# Designing a nanobody against odorant binding protein OBP17

The target is odorant binding protein OBP17 from Cecidomyiini, and the sequence used may be one domain of it: MNGMKGLLIFAVLLNCFNGIYSSLSVEELTQMMTSFRVQCQAQTGASDDLIDGINVGQFPRDQNLMCYINCLLTMMRMIRKGKFNSELAVKNINMFLPEFMREEWLRGVAACKDHGEDIVDQCERIYSKIECFSRNNEHFIFP

The starting nanobody, numbered sequentially along its chain, is: EVQLVESGGGLVQAGGSLRLSCVASGITEDNPMMAWYRQPPGNERDWVATIVDDLTFYADSVKGRFTVSRDNAKNTLYLQMNSLEPEDTATYYCWDFEDDIWGQGTLVTVSS

Here is the predicted structure of the unmutated complex.
């Protein structure tokens, strides 16, 4: 039951502002994001508790959780050829997020896009960027 | 600019098969994230399948019957639909996630 809390909050926020600039309905987006979560959990073994903990600022060094985040961002096309693609991330923020969230999220990308670039392990490198992003974003919600 | 053109729709008997194509032009990325959606007559649009890199995802209602694939040399996304049921009757749309662009749709009618 606790594993659905982050997804529920995310869906509620999207529903409130869906009509501004999205060509997908909240239901269509939620169905797709739920599928990505299920696949990435199956690939990595990350637990619901670990994933949901991110939304309350918990970033343990669990390899399954770190690779879950990498898998999810890869499916969202924010990682290309093993590297975070800040240009695509900016495009997706402007396209999909409600207007009131965009400036804060764009600042987070700018602040964190180069964070951890010397980390060799890809899962750990991507995870460090998301942790950086969570600290630079007051309205951070991770699906 | 990106344009998507679906084709391959038509009338088919229940239990039959049909292959839809979506030809993309103006795409500069290798392996763009793409999806199929459908809108049954008088109903809301439903997600059908997504392809991202080498991974494919399917709605429960089509799993095991439909297969999404692509040919990057031809910039073409495919949807192979087998064991068609009257409930699969819909206009099928191709969608490019990165640009949020839809095709015009292609109608599939499955008769009982």
């Amino acid at each position: 039951m606790n594993g659905m809390k982050g997804l529920l909050i995310f869906a509620v926020l999207l529903n409130c502002f869906n009509g501004i600039y999205s060509s997908l309905s909240v239901e269509e987006l939620t169905q797709m994001m739920t599928s990505f979560r299920v696949q990435c959990q199956a690939q990595t073994g990350a637990s619901d508790d670990l994933i949901d903990g991110i939304n309350v600022g918990q970033f343990p060094r669990d390899q399954n959780l770190m690779c879950y985040i990498n898998c999810l961002l890869t499916m969202m096309r924010m990682i290309r050829k093993g590297k975070f693609n800040s240009e695509l991330a900016v495009k997706n923020i402007n396209m999909f997020l409600p207007e009131f969230m965009r400036e804060e999220w764009l600042r987070g990308v700018a602040a964190c896009k180069d964070h951890g670039e010397d980390i060799v392990d890809q899962c750990e490198r991507i995870y460090s960027k998301i942790e950086c992003f969570s600290r630079n974003n007051e309205h951070f919600i991770f699906p | 600019e990106v344009q998507l053109v679906e084709s391959g729709g038509g009338l088919v008997q229940a239990g039959g098969s049909l292959r839809l194509s979506c030809v993309a032009s103006g795409i500069t990325e290798d392996n763009p994230m793409m999806a199929w959606y459908r809108q049954p007559p008088g109903n809301e649009r439903d997600w059908v399948a997504t392809i991202v890199d080498d991974l494919t995802f399917y709605a429960d209602s089509v799993k095991g019957r439909f297969t999404v694939s692509r040919d990057n040399a031809k910039n073409t996304l495919y949807l192979q639909m087998n064991s068609l049921e009257p409930e699969d009757t819909a206009t099928y749309y191709c969608w490019d996630f990165e640009d949020d662009i839809w095709g015009q749709g292609t109608l599939v009618t499955v008769s009982s």

Every structure here is a computer model, and whether a change helps, harms or preserves binding was also judged by computation, not measured.

1. What happens when the starting design, our first reference, takes F to Y at position 57 in CDR2 and D to S at position 100 in CDR3? The variant is predicted to impair binding, so the reference stays. Y57 adds a hydroxyl to an aromatic ring, while S100 removes a negative charge. Neither the reference nor the variant has a modelled pose solid enough to read contacts from, so the cause remains open.

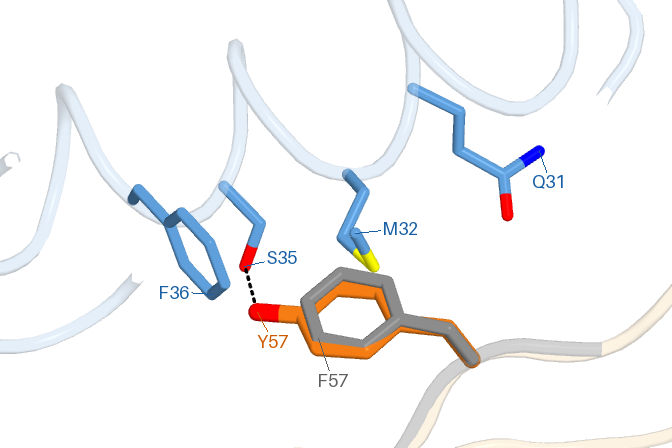
F to Y at position 57 in the binder, drawn near M32, S35 and F36 of the target, with the old side chain in gray, the new one in orange and the target's residues in blue. The close-ups each come from a single predicted structure, whose polar contacts are dashed; the text follows the consensus of the predictions, so the two can differ.

2. Can CDR2 take a positive charge, L to R at position 55, while CDR3 takes a rigid residue, D to P at position 99? Binding is predicted to be impaired, and the reference is kept. One possible reason is charge: the pair of replacements adds a positive group and removes a negative one, and this target region is rich in arginine and lysine. Again, no dependable contacts exist to test that idea.

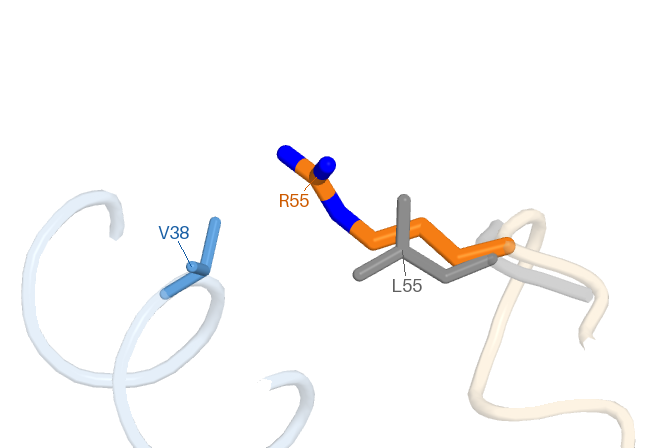
L to R at position 55 in the binder, with V38 of the target.

3. How does a larger aromatic at position 57, F to W, fare alongside D to E at position 100? This variant is predicted to bind about as well as the reference, which therefore stays in place. Both replacements are conservative in kind: W57 is still aromatic and E100 still negative. That may be why little changes, though the models remain too uncertain to show what either residue touches.

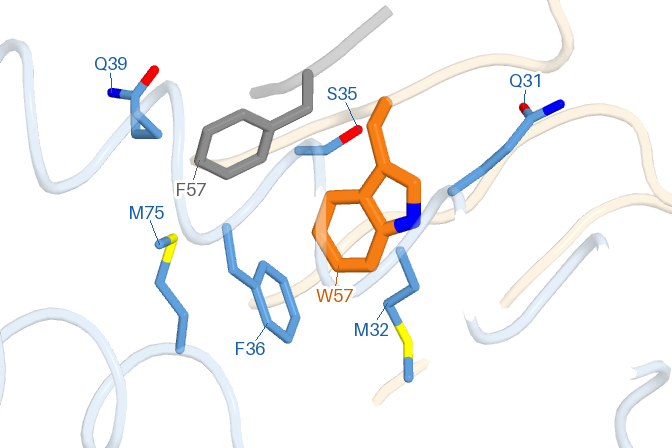
F to W at position 57 in the binder, near M32, S35, F36 and M75 of the target.

4. What do N to D at position 31 in CDR1 and V to N at position 52 in CDR2 do together? The variant is predicted to improve binding and becomes the new reference. Its contacts can now be read: the backbone of D31 hydrogen-bonds to the target's R77, and the side chain of N52 hydrogen-bonds to R77 and to the backbone of M75. A polar side chain at 52 can make bonds that valine cannot, which may contribute. The old contacts are unknown, and the two replacements are not separated.

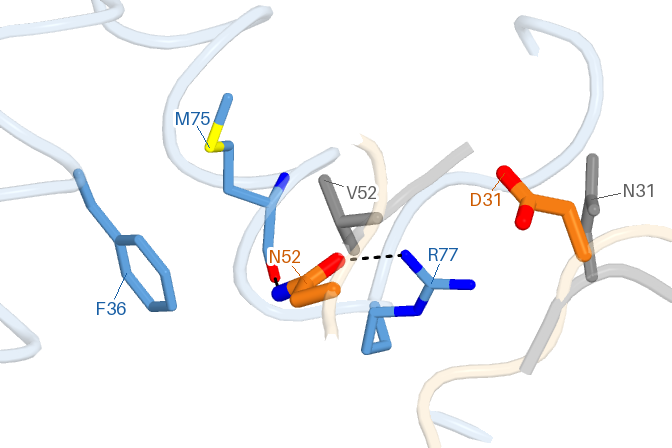
V to N at position 52 and N to D at position 31 in the binder, with F36, M75 and R77 of the target.

5. Would more hydrophobic surface at position 30 in CDR1, D to F, combine well with a smaller residue at position 57, F to I? Binding is predicted to be impaired, and the reference holds. In it, D30 only grazes the target's K81, whereas F57 lies against M32, S35 and F36. The variant has no reliable pose. Isoleucine offers less surface than phenylalanine and no ring, so a weaker hold on that patch is a plausible factor, but F30 may share the blame.

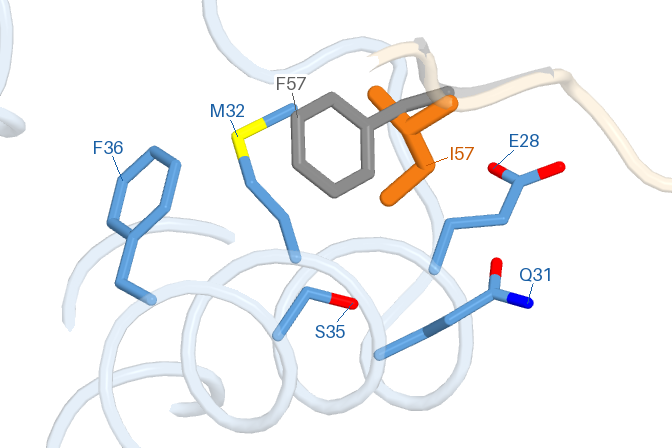
F to I at position 57 in the binder, laid onto the earlier design's pose near E28, M32, S35 and F36 of the target.

6. What if position 35 in CDR1 goes from A to I and position 52 goes from N to W? The variant is predicted to improve binding by a large margin and becomes the reference. W52 gives up the bond to R77 but keeps a side-chain hydrogen bond to the backbone of M75, and it now covers M32, F36, M76, R77 and F96. I35 makes only light contact with M95 and F96, where A35 had nothing steady. The large aromatic surface of tryptophan probably suits this greasy patch, although the whole pose shifts too.

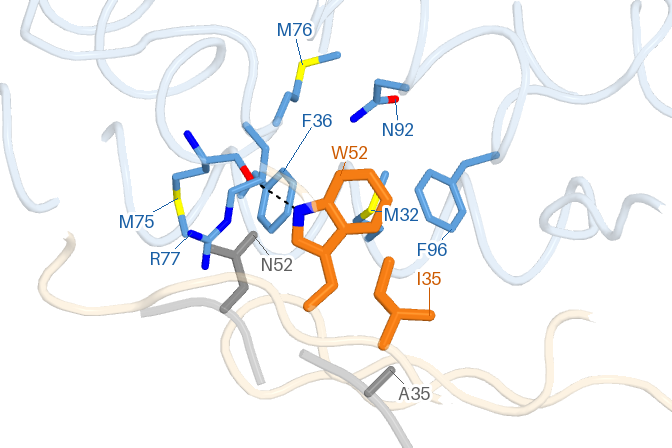
N to W at position 52 and A to I at position 35 in the binder, with M32, F36, M75, M76, R77 and F96 of the target.

7. Can two phenylalanines give way to aliphatic residues, F to I at position 57 and F to L at position 97 in CDR3? The variant is predicted to impair binding severely, so the reference remains. There, F57 rests on the target's L24, E28 and M32, while F97 reaches R77, L88, K91, N92, M95 and F96 and hydrogen-bonds to K91 through its backbone. No trustworthy pose survives in the variant. Losing two aromatic rings at once may cost too much contact, but the shares cannot be divided.

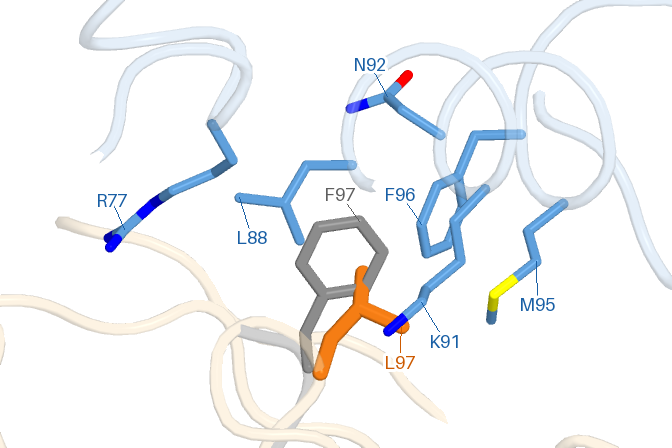
F to L at position 97 in the binder, laid onto the earlier design's pose near R77, L88, K91, N92, M95 and F96 of the target.

8. And if F to L at position 97 comes instead with I to Y at position 35? Binding is again predicted to be much impaired, and the reference does not change. I35 had only a light touch on M95 and F96, while F97 had its broad set of contacts; neither new residue can be placed with confidence. Y35 is bulkier and more polar than isoleucine, which may fit poorly beside these hydrophobic residues. The result does not show which replacement matters more.

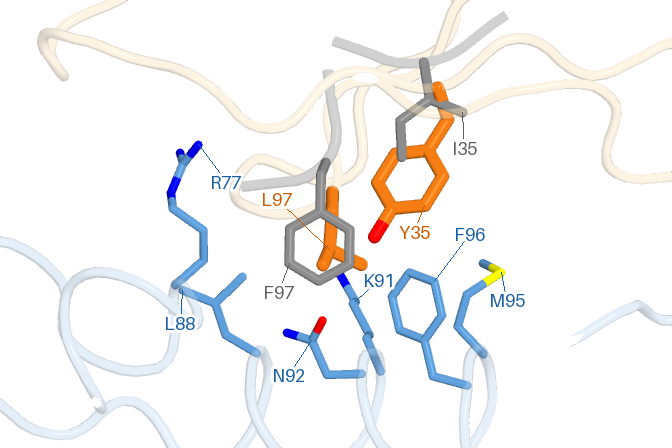
F to L at position 97 and I to Y at position 35 in the binder, with R77, L88, K91, N92, M95 and F96 of the target.

9. What follows from two CDR1 replacements, D to Y at position 31 and M to L at position 33? This variant is predicted to improve binding and becomes the reference. The contacts offer no clear explanation. D31 had a salt bridge and a backbone hydrogen bond with the target's R77, and Y31 has no steady contact at all. L33 touches R77 and F96, just as M33 did. The one visible gain is P32, which now sits against R77.

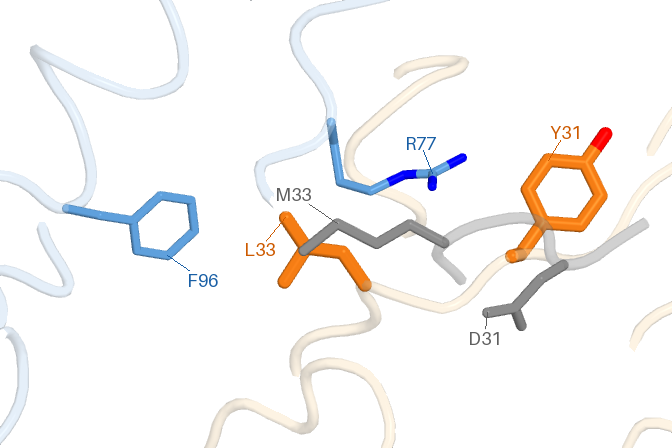
M to L at position 33 and D to Y at position 31 in the binder, with R77 and F96 of the target.

10. How much rides on position 52 and position 99, tested here by W to V and D to N? The variant is predicted to impair binding drastically, leaving the reference as it is. W52 had covered M32, F36, M76, R77 and F96 and bonded to the backbone of M75, while D99 had a salt bridge with R80. With no dependable pose, none of this can be seen in the variant. Valine is far smaller than tryptophan, and asparagine is uncharged, so either loss could contribute.

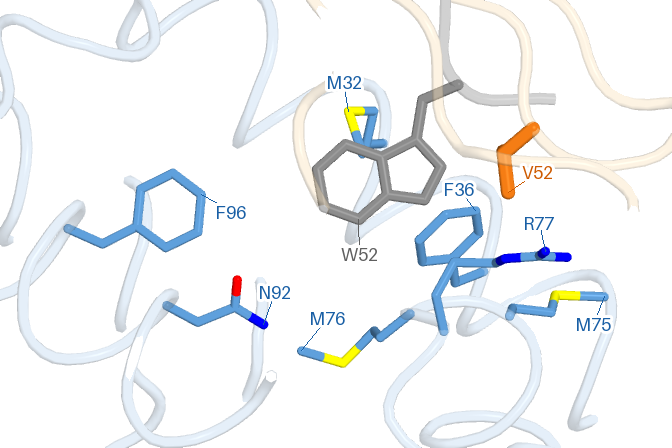
W to V at position 52 in the binder, with M32, F36, M75, M76, R77 and F96 of the target.

11. What becomes of the interface with P to F at position 32 in CDR1 and L to A at position 55 in CDR2? Binding is predicted to be greatly impaired, and the reference is retained. P32 loses its contact with R77, and L55 loses M32 and S35; neither new residue finds a steady partner. The pose also shifts, and E98 drops its backbone hydrogen bond to R80. Alanine may simply be too small to fill leucine's place, but F32 could equally have disturbed the pose.

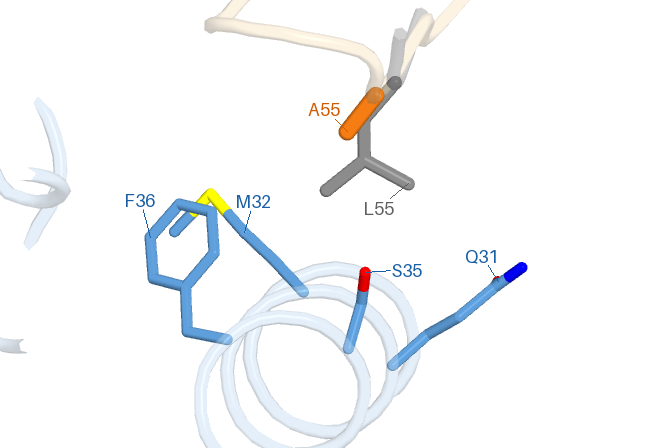
L to A at position 55 in the binder, near M32, S35 and F36 of the target.

12. Does a larger, more polar residue at position 55, L to Y, work with D to N at position 99? The variant is predicted to impair binding badly, and the reference stands. Y55 actually keeps leucine's contacts with M32 and S35 and adds a hydrogen bond to S35. N99, however, only brushes R80, where D99 held a salt bridge. The lost charge pairing is the more visible deficit, though Y55 may carry costs that a contact list misses.

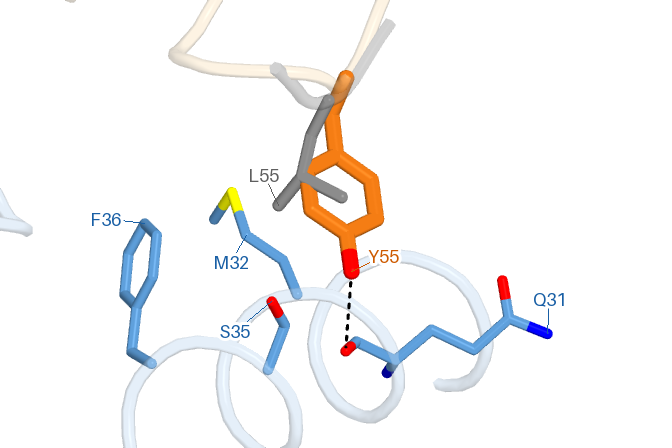
L to Y at position 55 in the binder, with M32, S35 and F36 of the target.

13. What if CDR2 gains a second tryptophan, D to W at position 53, while CDR3 slims down, F to V at position 97? Binding is predicted to improve, and this variant becomes the reference. D53 merely grazed F36 and M75; W53 lies on F36, M75 and R77 and bonds through its side chain to the backbone of M75. V97 keeps the backbone bond to K91 but gives up R77, N92, M95 and F96. Elsewhere, E29 and E98 gain salt bridges with R80, though E98 loses its backbone bond there. The added aromatic surface may outweigh the trimmed one.

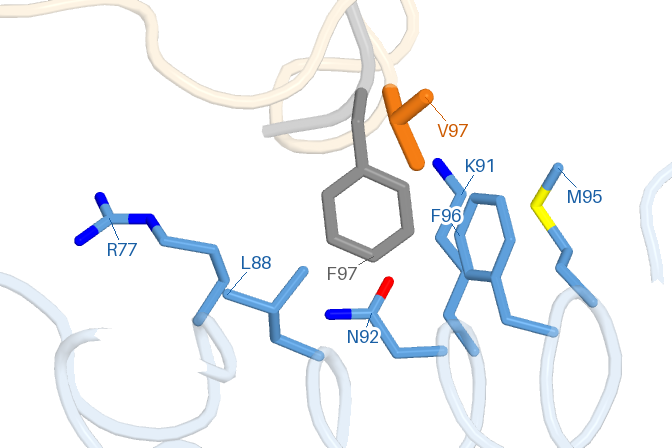
F to V at position 97 in the binder, with R77, L88, K91, N92, M95 and F96 of the target.

14. Is there room for longer side chains, L to M at position 33 and V to L at position 97? The variant is predicted to impair binding, so the reference is unchanged. M33 keeps the contacts with R77 and F96, and L97 keeps K91 while adding M95 and F96. Meanwhile, I35 loses F96 and E98 loses its salt bridge with R80. That lost charge pairing may offset the added hydrophobic contact.

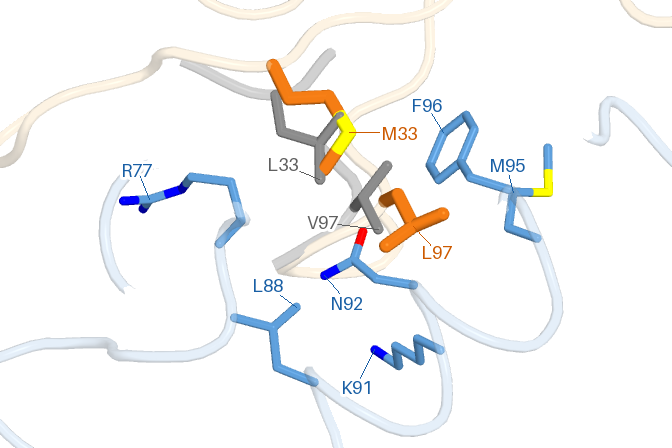
V to L at position 97 and L to M at position 33 in the binder, with R77, K91, M95 and F96 of the target.

15. What does a third neighboring tryptophan bring, D to W at position 54, together with V to I at position 97? Predicted binding is about the same, and the reference is not replaced. D54 barely met Q39, while W54 spreads over S35, F36, Q39 and M75. I97 keeps V97's contacts with K91 and adds M95 and F96. The contacts do not say why so much extra surface brings no predicted gain.

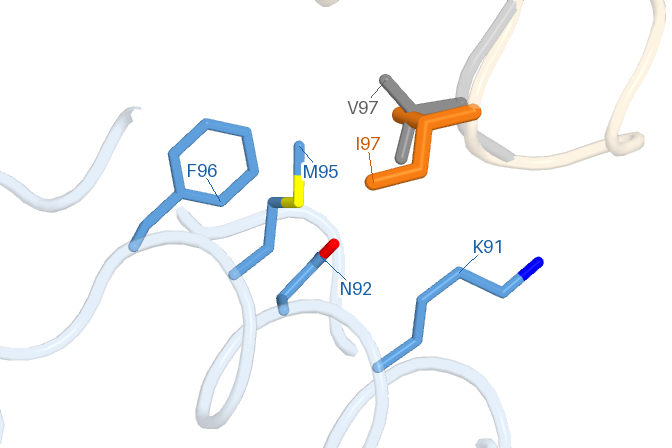
V to I at position 97 in the binder, with K91, N92, M95 and F96 of the target.

16. Can methionine stand in for leucine at position 55 when D to T is made at position 100? Binding is predicted to be heavily impaired, and the reference survives. L55 nestles against M32, S35 and F36, and D100 lightly touches K91; the variant has no pose firm enough to compare. Both M and L are hydrophobic, so polarity does not explain the drop at 55. Losing a negative charge near K91 may play a part.

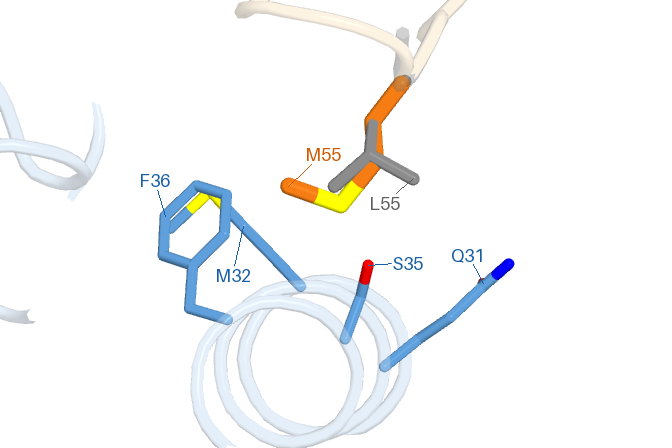
L to M at position 55 in the binder, laid onto the earlier design's pose near M32, S35 and F36 of the target.

17. What if position 53 returns from W to D, with D to N at position 99? This variant is predicted to impair binding strongly, and the reference stays. W53 loses its contacts with F36 and M75, including the bond to the M75 backbone, and D53 forms a salt bridge with R77 instead. N99 has no steady contact in place of the salt bridge with R80. One new charge pair may not repay the lost aromatic surface, but the pose also differs and both replacements could matter.

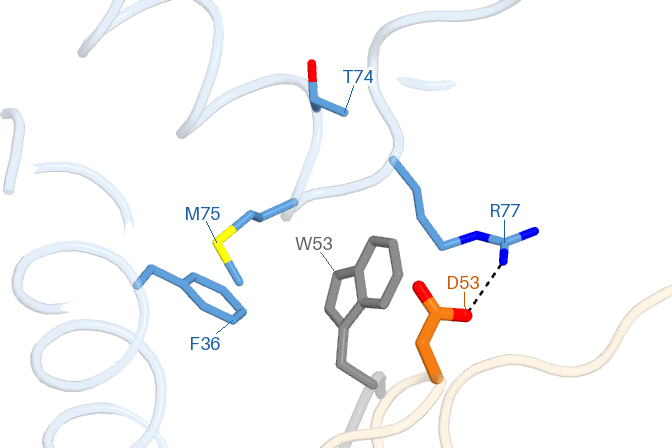
W to D at position 53 in the binder, with F36, T74, M75 and R77 of the target.

18. How does arginine at position 55, L to R, behave in this later background, alongside D to S at position 99? Binding is predicted to be far weaker, and the reference is kept. L55 had lain on M32, S35 and F36, and D99 had paired with R80; neither replacement can be placed reliably. A charged side chain is a doubtful match for M32 and F36, and serine cannot replace aspartate's charge. The two effects remain entangled.

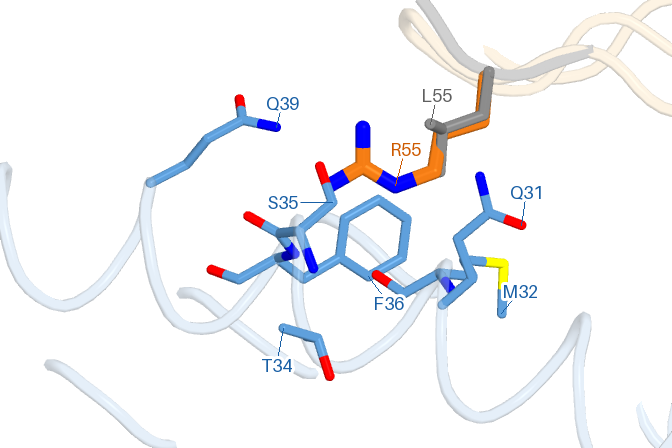
L to R at position 55 in the binder, laid onto the earlier design's pose near M32, S35, F36 and Q39 of the target.

The overall best is the variant from the thirteenth trial, with W53 and V97. It is predicted to bind far better than the starting design, and its modelled interface is confident. Its sequence is: EVQLVESGGGLVQAGGSLRLSCVASGITEDYPLMIWYRQPPGNERDWVATIWWDLTFYADSVKGRFTVSRDNAKNTLYLQMNSLEPEDTATYYCWDVEDDIWGQGTLVTVSS

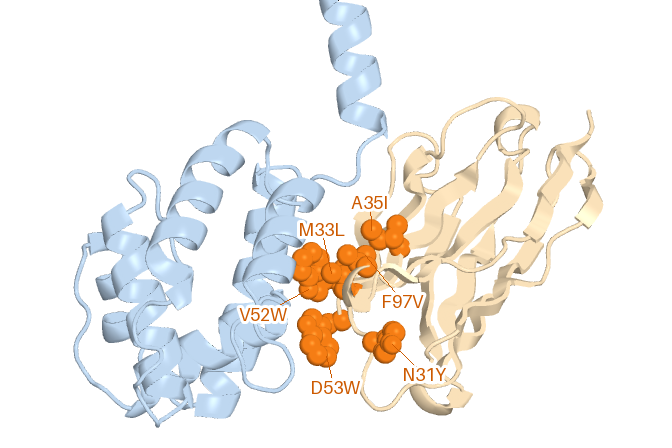
The whole final complex, with the target in pale blue, the binder in pale orange and the side chains that differ from the start as orange spheres.

What does this target want from a binder? The predictions favor a broad hydrophobic CDR2 surface flanked by negative charges. W52 and W53 cover the patch around M32, F36, M75, R77 and F96, and each side chain also bonds to the M75 backbone. L55 sits beside them: R, A, Y and M all fare worse there, though always with a second replacement. F57 reaches L24 and E28; isoleucine accompanies losses twice, while tryptophan looked neutral before the pose was clear.

In CDR1, L33 and I35 supply modest hydrophobic contact near F96. In CDR3, V97 holds K91 through its backbone, and the larger L and I bring no predicted gain in the final background.

The target's R80 calls for acidic partners, met by E29, E98 and D99, and E98 also pairs with R77. Every variant that replaces D99, whether with P, N or S, is predicted to bind worse, but never as a lone change. The predictions therefore advise against giving up that negative charge, shrinking W52, or putting arginine at 55. They also caution that extra contact alone, as with W54, need not improve binding.